Reading mutations in a nanobody designed against a FLYWCH-type domain

The target is a FLYWCH-type domain-containing protein from Rotaria, possibly a single domain of it: MQSSISFLKSNKGKTLLLLNQYLFKCNKTTHSKKYWICIERECKVFVQTDLNDQFLLITGDHNHVVNPDLIEAKLLKEKMKHRILTETTSLTQIYDQEIANTKLSEATAAQFPTVIEYRM

The starting nanobody, numbered sequentially along its chain, is: QVQLVESGGGLVQVGGSLRLSCVVSGSDFDYGVVGWYRQAPGKRREMVADIYADGDTYYAGSVKGRFTISRDNAKKTSYLQMNNVKPEDTGVYYCRLWTPGSYWGQGTQVTVSS

Backbone model:
Amino acid sequence: MQSSISFLKSNKGKTLLLLNQYLFKCNKTTHSKKYWICIERECKVFVQTDLNDQFLLITGDHNHVVNPDLIEAKLLKEKMKHRILTETTSLTQIYDQEIANTKLSEATAAQFPTVIEYRM
Amino acid sequence: QVQLVESGGGLVQVGGSLRLSCVVSGSDFDYGVVGWYRQAPGKRREMVADIYADGDTYYAGSVKGRFTISRDNAKKTSYLQMNNVKPEDTGVYYCRLWTPGSYWGQGTQVTVSS
């Protein structure tokens, strides 16, 4: 089975790698590879990709469970951010549409910023 | 292959300062995460500070504001600057390197006296 990676942005605008519901930050770029490390503190799992962001390998074992609610929230925020920047649709309408289209867990929904907080 | 050597430990008076060094030999320092840990007699080894390859740092609450972790990639060295030391800072200090792999140094003793 081929590993499927995807990318999203952190709150500070840095690119994060998503693999198997775990998030990784770019720790180092060399002349031929990128080294990504799990963002969870005390978890030192590494993913290696080439410079075209294609998966090469993963090393180490995670010492924490996945946080799918965090992933849902980050993906939803990125989708809303993209729509805000590329459409004339109002922020409130984008928020309502994306919340309605997403099957948020109760935990994620309780923690997700309101439209007013997101605007901030 | 990868070896970590701590140095700079010793006797320091309460309120004083001490700088620990961890020199890494091997090829993995530049993309590794360096951690400093300490162990007091009869206690578990505890995290003190981490520094990532991108410079992000994390500190235990008990040392935040007093200790500073840094790294010099050219010298393959991490430093732990210990300021305003307290008796509870006494212990053996270890550095740890996290790469694809995990490596420990042998430790350096810090003793805080009044």

All structures and effects on binding described here are computed, being judgments from modelled interfaces rather than measurements.

What happens when the first round pairs D54W with Y58R in the nanobody's CDR2? The variant underperforms in silico against the reference, meaning the best design so far, here the starting one. D54 gives up a salt bridge to target K25, and Y58, which rests against target R41, becomes a like-charged arginine. Either change could explain why no reliable complex emerges. Only improvements are carried forward, so both are dropped.

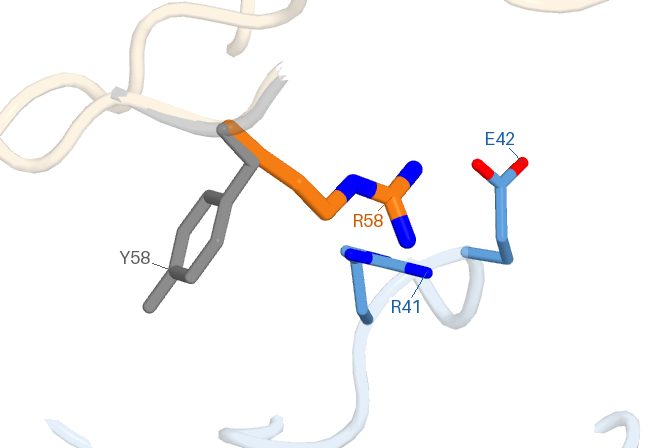
Y58R near target R41 and E42, with the variant laid onto the earlier design's pose; close-ups show old side chains in gray, new ones in orange and target residues in blue. Dashes in these pictures mark polar contacts in a single prediction; the text counts only contacts that most of the models share.

How does D54G fare on its own? It is predicted to be deleterious, and the nanobody cannot be placed with confidence. Glycine has no side chain to pair with K25 on its target strand and also makes the loop more flexible. The binder's D56 forms a salt bridge with the same lysine in the reference, but apparently cannot compensate.

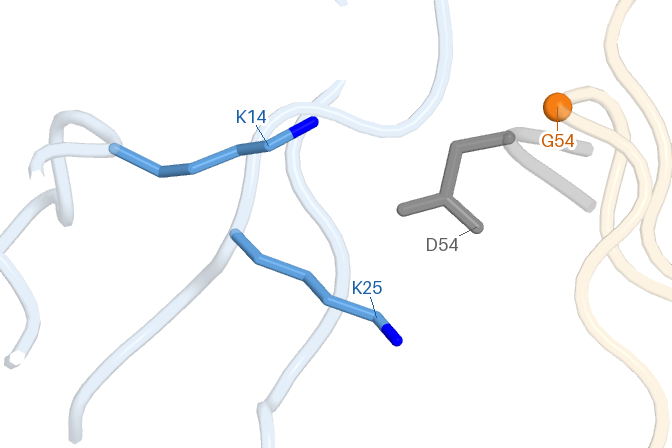
D54G with target K14 and K25.

What about Y52F, also in CDR2? The predicted effect is negative. Y52 lies against target K25 and I37, whereas the phenylalanine variant finds no dependable binding position. Only a hydroxyl is removed, so that group may matter beside the charged lysine, although the contacts show no hydrogen bond to explain it.

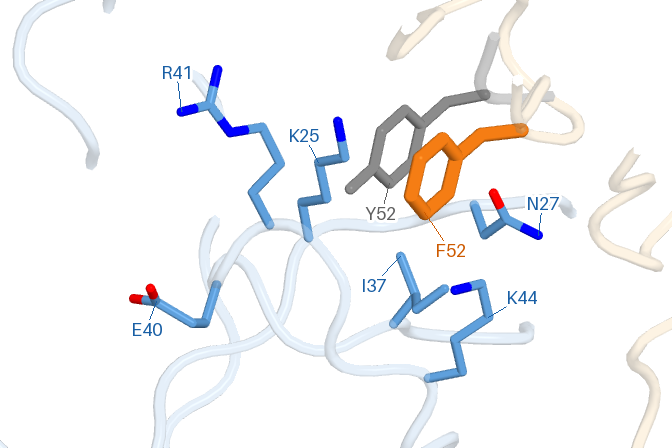
Y52F among target residues including K25, I37 and K44.

Does the answer change when Y52F comes with G32W in CDR1? This pair also underperforms in silico, with its placement left uncertain. G32 has no consistent contact with the target, and tryptophan adds considerable bulk there. Since Y52F is already unfavorable alone, the round says little about the tryptophan.

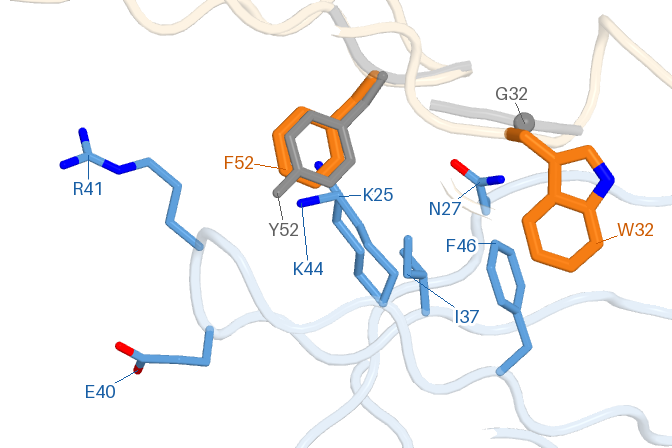
Y52F and G32W, laid onto the earlier design's pose, near target K25, N27, I37 and K44.

Moving to CDR3, what does W98E do? This mutation is predicted to be deleterious. W98 leans on K44 in a target loop, and glutamate might seem a natural partner for a lysine, yet no convincing complex forms. Losing the broad ring may cost more than the charge returns in this design, though the contacts cannot settle that.

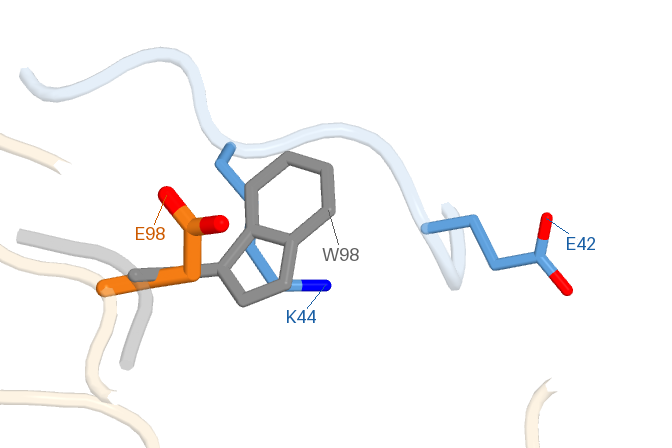
W98E beside target E42 and K44.

And V34L in CDR1 together with T99D in CDR3? Their predicted effect is negative, and the binding arrangement becomes unclear. V34 makes no lasting target contact, while T99 only grazes target F46. A larger leucine could disturb the nanobody's own packing, or aspartate could sit poorly near the aromatic ring.

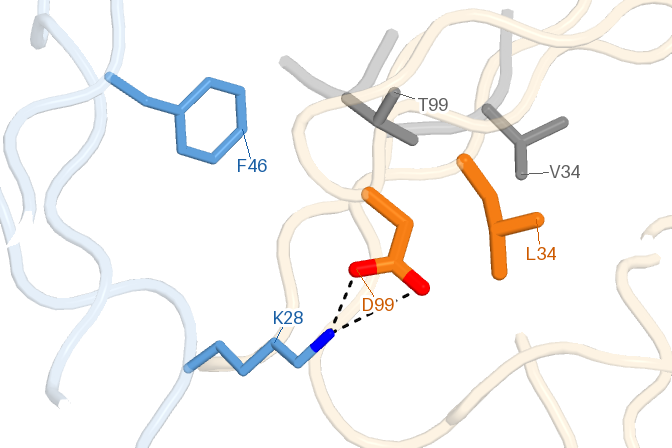
T99D and V34L with target K28 and F46.

How do V33H in CDR1 and Y58E in CDR2 perform together? They underperform in silico. In the reference, V33 touches target K44 and Y58 touches target R41, but the variant has no trustworthy placement. Histidine may crowd the lysine, or glutamate may lack the surface that tyrosine offers. Putting an acid opposite the arginine is not enough in this combination.

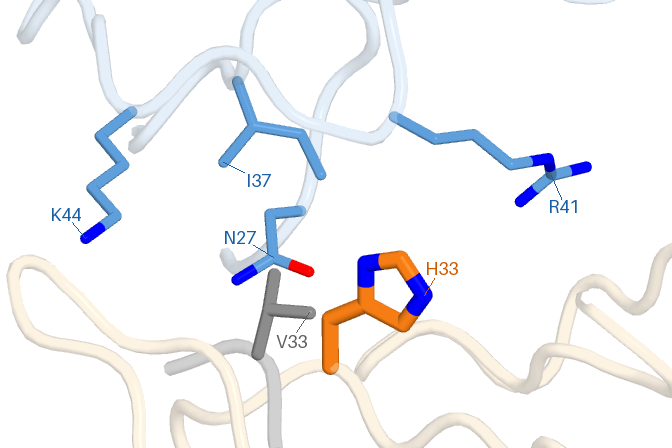
V33H near target N27, I37, R41 and K44.

What if the pair is Y58I and T99V? It is predicted to be neutral, so the reference stays. I58 rests against target R41 as tyrosine does, and V99 brushes target F46 as lightly as threonine. A nonpolar side chain can lie along the hydrocarbon stretch of an arginine, which suggests that position 58 does not need a ring.

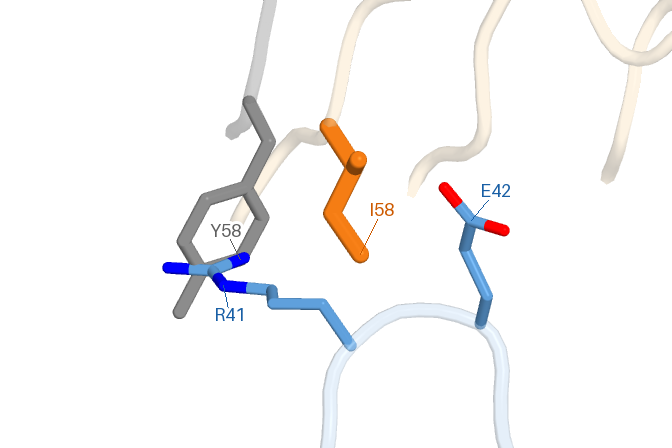
Y58I beside target R41 and E42.

What does T99D do without a partner mutation? The predicted effect is negative, with no well-defined complex, so V34L is not needed to explain the earlier loss. Threonine and valine are both uncharged and branch close to the backbone. Aspartate may be unwelcome near target F46 or may reshape CDR3, since so faint a contact hardly accounts for the result.

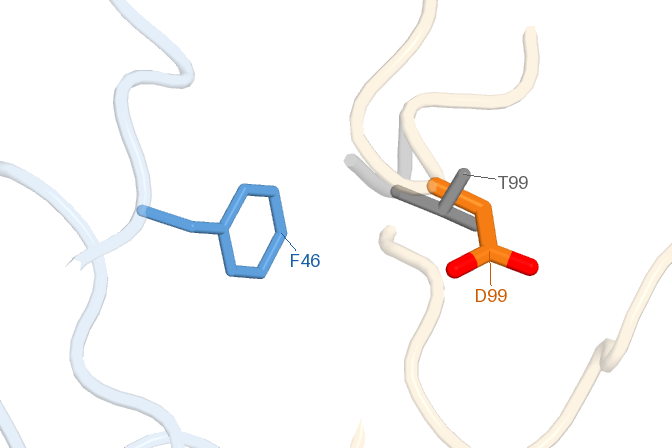
T99D near target F46.

Next comes D54E, so what is your guess? It is predicted to be deleterious. Glutamate keeps the charge that D54 offers target K25, but the variant no longer settles into a credible position. Its side chain is one carbon longer, suggesting that the salt bridge or the local turn depends on aspartate's exact geometry.

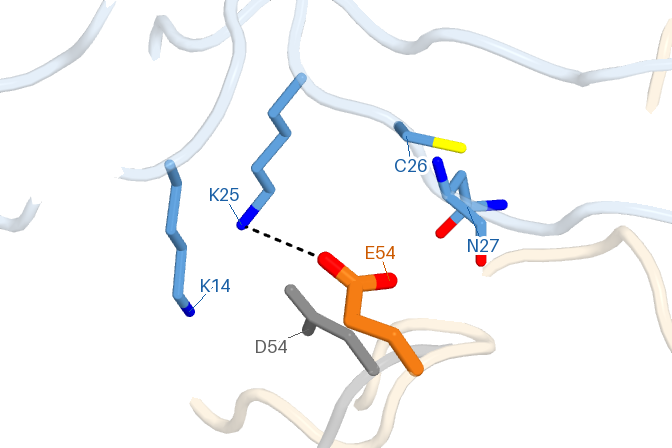
D54E with target K14, K25, C26 and N27.

Back in CDR1, how does G32N turn out? The variant underperforms in silico, and its docking is uncertain. G32 has no regular target contact to lose, so the cause may be indirect. Glycine allows tight backbone shapes, and a side chain here could shift the binder's neighboring Y31 and V33, both of which touch the target.

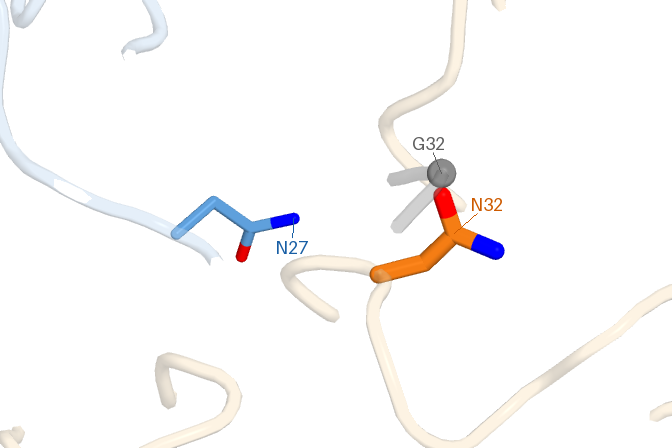
G32N near target N27.

What is the effect of D54Y? The prediction is negative, again without a reliable complex. Tyrosine can lie against a lysine, but it cannot reproduce the salt bridge to target K25. With glycine, glutamate and tyrosine each unfavorable alone, position 54 appears to need both a short side chain and a negative charge.

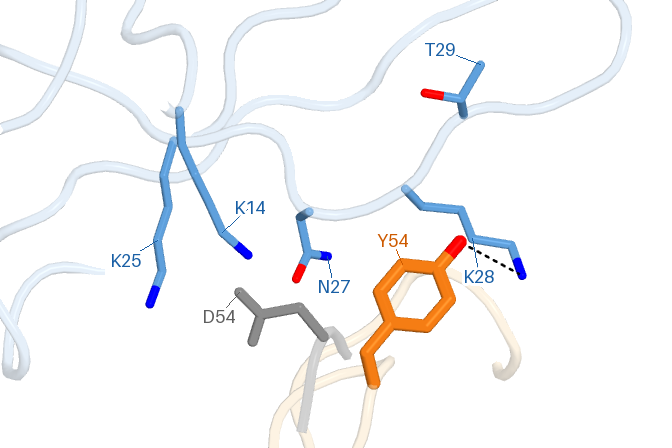
D54Y with target residues including K25, N27 and K28.

How does the design respond to Y31V in CDR1? This mutation is predicted to be beneficial, and the variant becomes the reference. Like tyrosine, V31 makes a backbone hydrogen bond to target N27 and nestles against target K28 and Y35. The unchanged partners do not explain the gain, but a compact, branched side chain may fit these strand residues more easily or steady the loop.

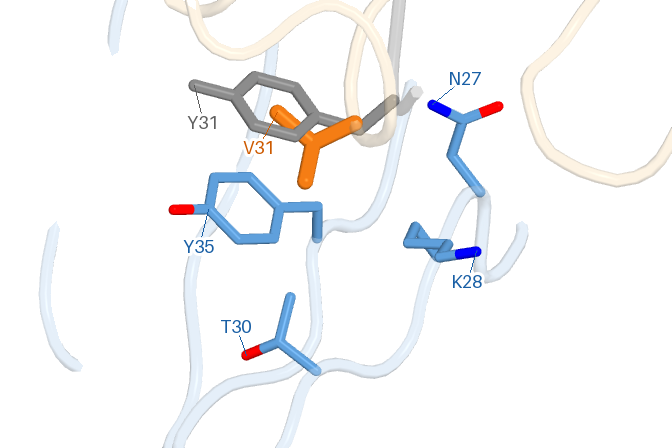
Y31V with target N27, K28, T30 and Y35.

With V31 in place, what do A53G in CDR2 and W98S in CDR3 bring? Together they outperform the reference by a wide margin in silico, and both are kept. G53 retains the backbone hydrogen bond to target N27 but sheds alanine's packing against target N27 and K28. S98 still touches target K44, without tryptophan's contact in the reference with target F46. Meanwhile the binder's V33 reaches target I37, and its framework residue M47 meets target E42. Removing bulk may let the surfaces settle together better, though neither mutation can be credited alone.

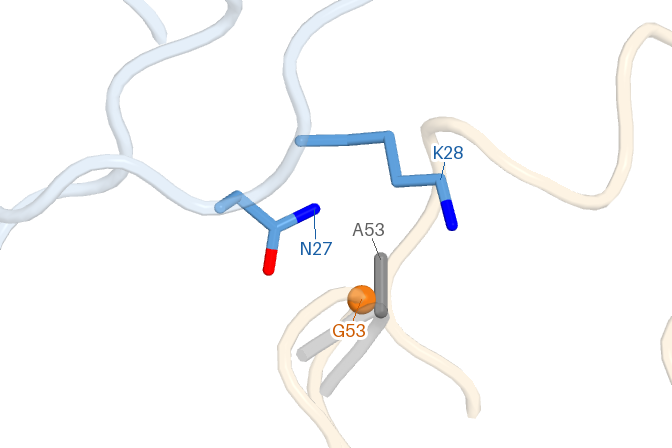
A53G beside target N27 and K28.

Against this new reference, what follows from V33A in CDR1 and R96E in CDR3? The predicted effect is strongly negative. V33 sits against target I37 and K44, whereas alanine only skims target N27 and I37. Position 96 remains at the fringe of target K44 despite its reversed charge. The binder gains a backbone hydrogen bond from G32 to target N27 and a contact between P100 and target F46, but these do not compensate. Lost valine packing is a plausible cause, although R96E may contribute.

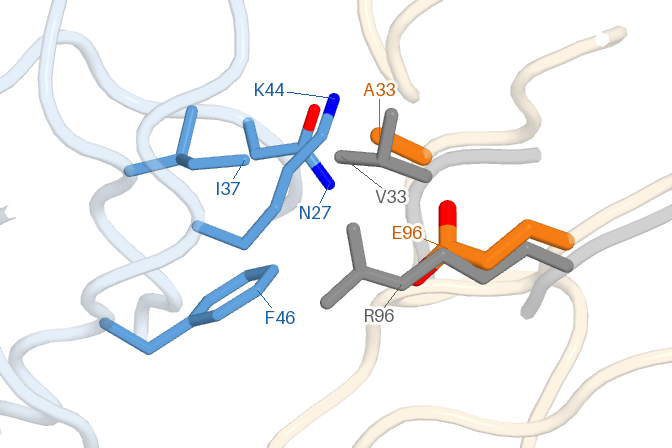
V33A and R96E with target N27, I37, K44 and F46.

What does D50Y do in CDR2? It is predicted to be highly deleterious. D50 forms a salt bridge with target K44, while tyrosine hydrogen-bonds to target E42 and lies against both residues. The binder's P100 picks up target F46, but its V33, M47 and Y52 lose contact with target K44, E42 and K25, respectively. The ring probably displaces its neighbors as well as removing a useful charge pair.

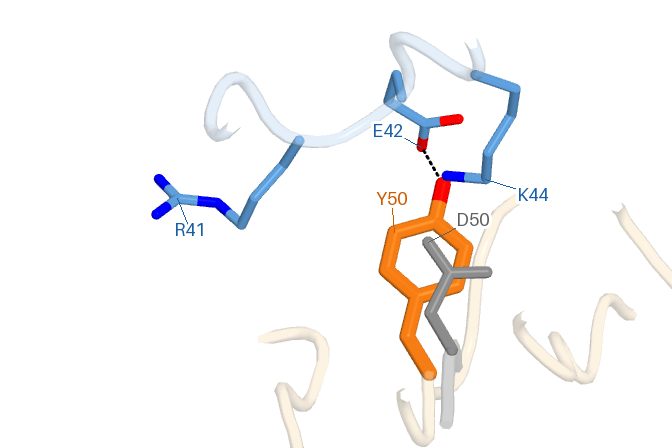
D50Y with target R41, E42 and K44.

Where does Y58L leave the design? The mutation is predicted to be neutral and is not adopted. Leucine keeps tyrosine's contact with target R41, and the binder's Y59 adds a backbone hydrogen bond to that arginine without a clear benefit. As with isoleucine, a sizeable nonpolar side chain seems sufficient here.

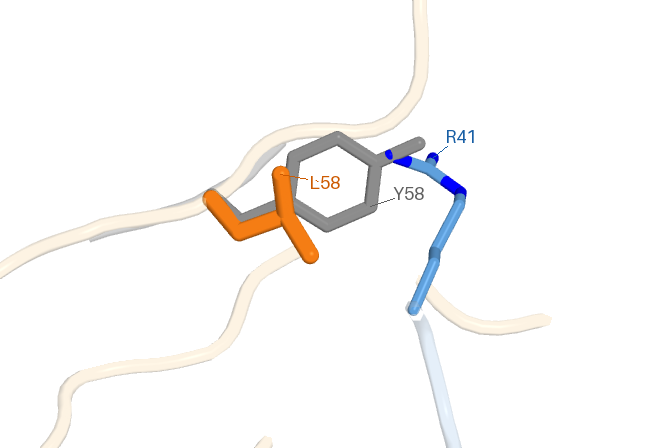
Y58L beside target R41.

And how does S98D compare? It performs about the same in silico, leaving the reference unchanged. Aspartate touches target K44 as serine does, without forming a salt bridge. The binder's P100 gains target F46, while its M47 loses target E42. An acid is thus tolerated at position 98, and the earlier W98E result may reflect glutamate's length or the different surrounding sequence.

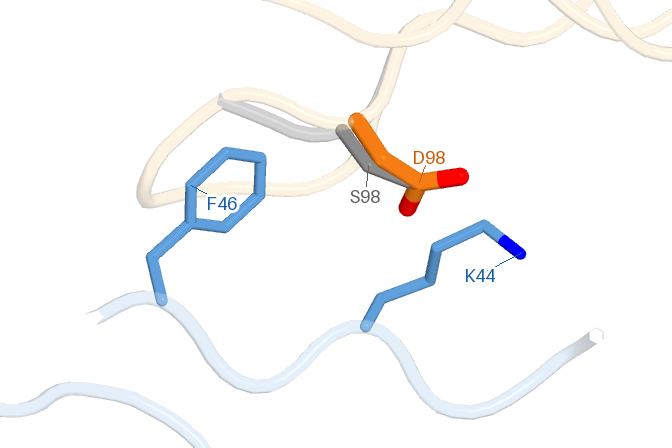
S98D with target K44 and F46.

The best design overall carries Y31V, A53G and W98S. It far outperforms the starting nanobody in silico, although confidence in its modelled interface is only moderate.

Its sequence is: QVQLVESGGGLVQVGGSLRLSCVVSGSDFDVGVVGWYRQAPGKRREMVADIYGDGDTYYAGSVKGRFTISRDNAKKTSYLQMNNVKPEDTGVYYCRLSTPGSYWGQGTQVTVSS

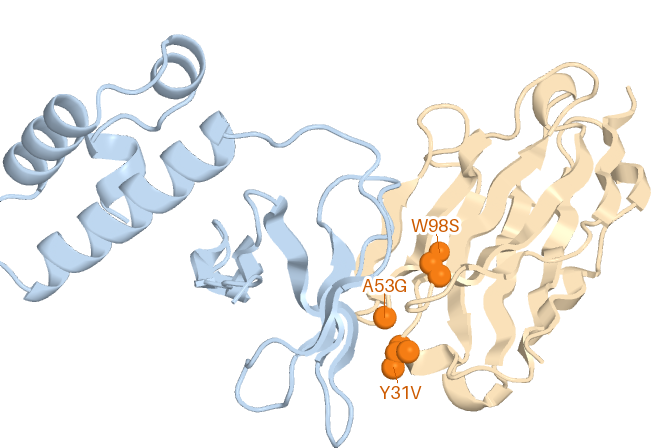
The whole final complex, with the target in pale blue, the binder in pale orange and side chains that differ from the start as orange spheres.

So what does this target want from a binder? The predictions favor short acidic side chains facing its lysines, with the binder's D54 and D56 at target K25 and its D50 at target K44. Target N27 takes hydrogen bonds involving the backbone of binder V31, G53 and D54. Around these, they favor valine at 31 against target K28 and Y35, valine at 33 against target I37 and K44, and tyrosine at 52 against target K25 and I37. Glycine at 53 and serine at 98 are favored as a pair, with aspartate equally acceptable at 98. Position 58 accepts tyrosine, leucine or isoleucine against target R41. Binder M47 on target E42 and binder P100 on target Y35 and T59 complete the modelled interface.

The predictions argue against replacing D54, even with glutamate, putting tyrosine at 50, removing the hydroxyl of Y52, giving G32 a side chain or placing aspartate at 99. They favor a compact fit that preserves the existing salt bridges, and give no automatic reward for a larger side chain or an added opposite charge.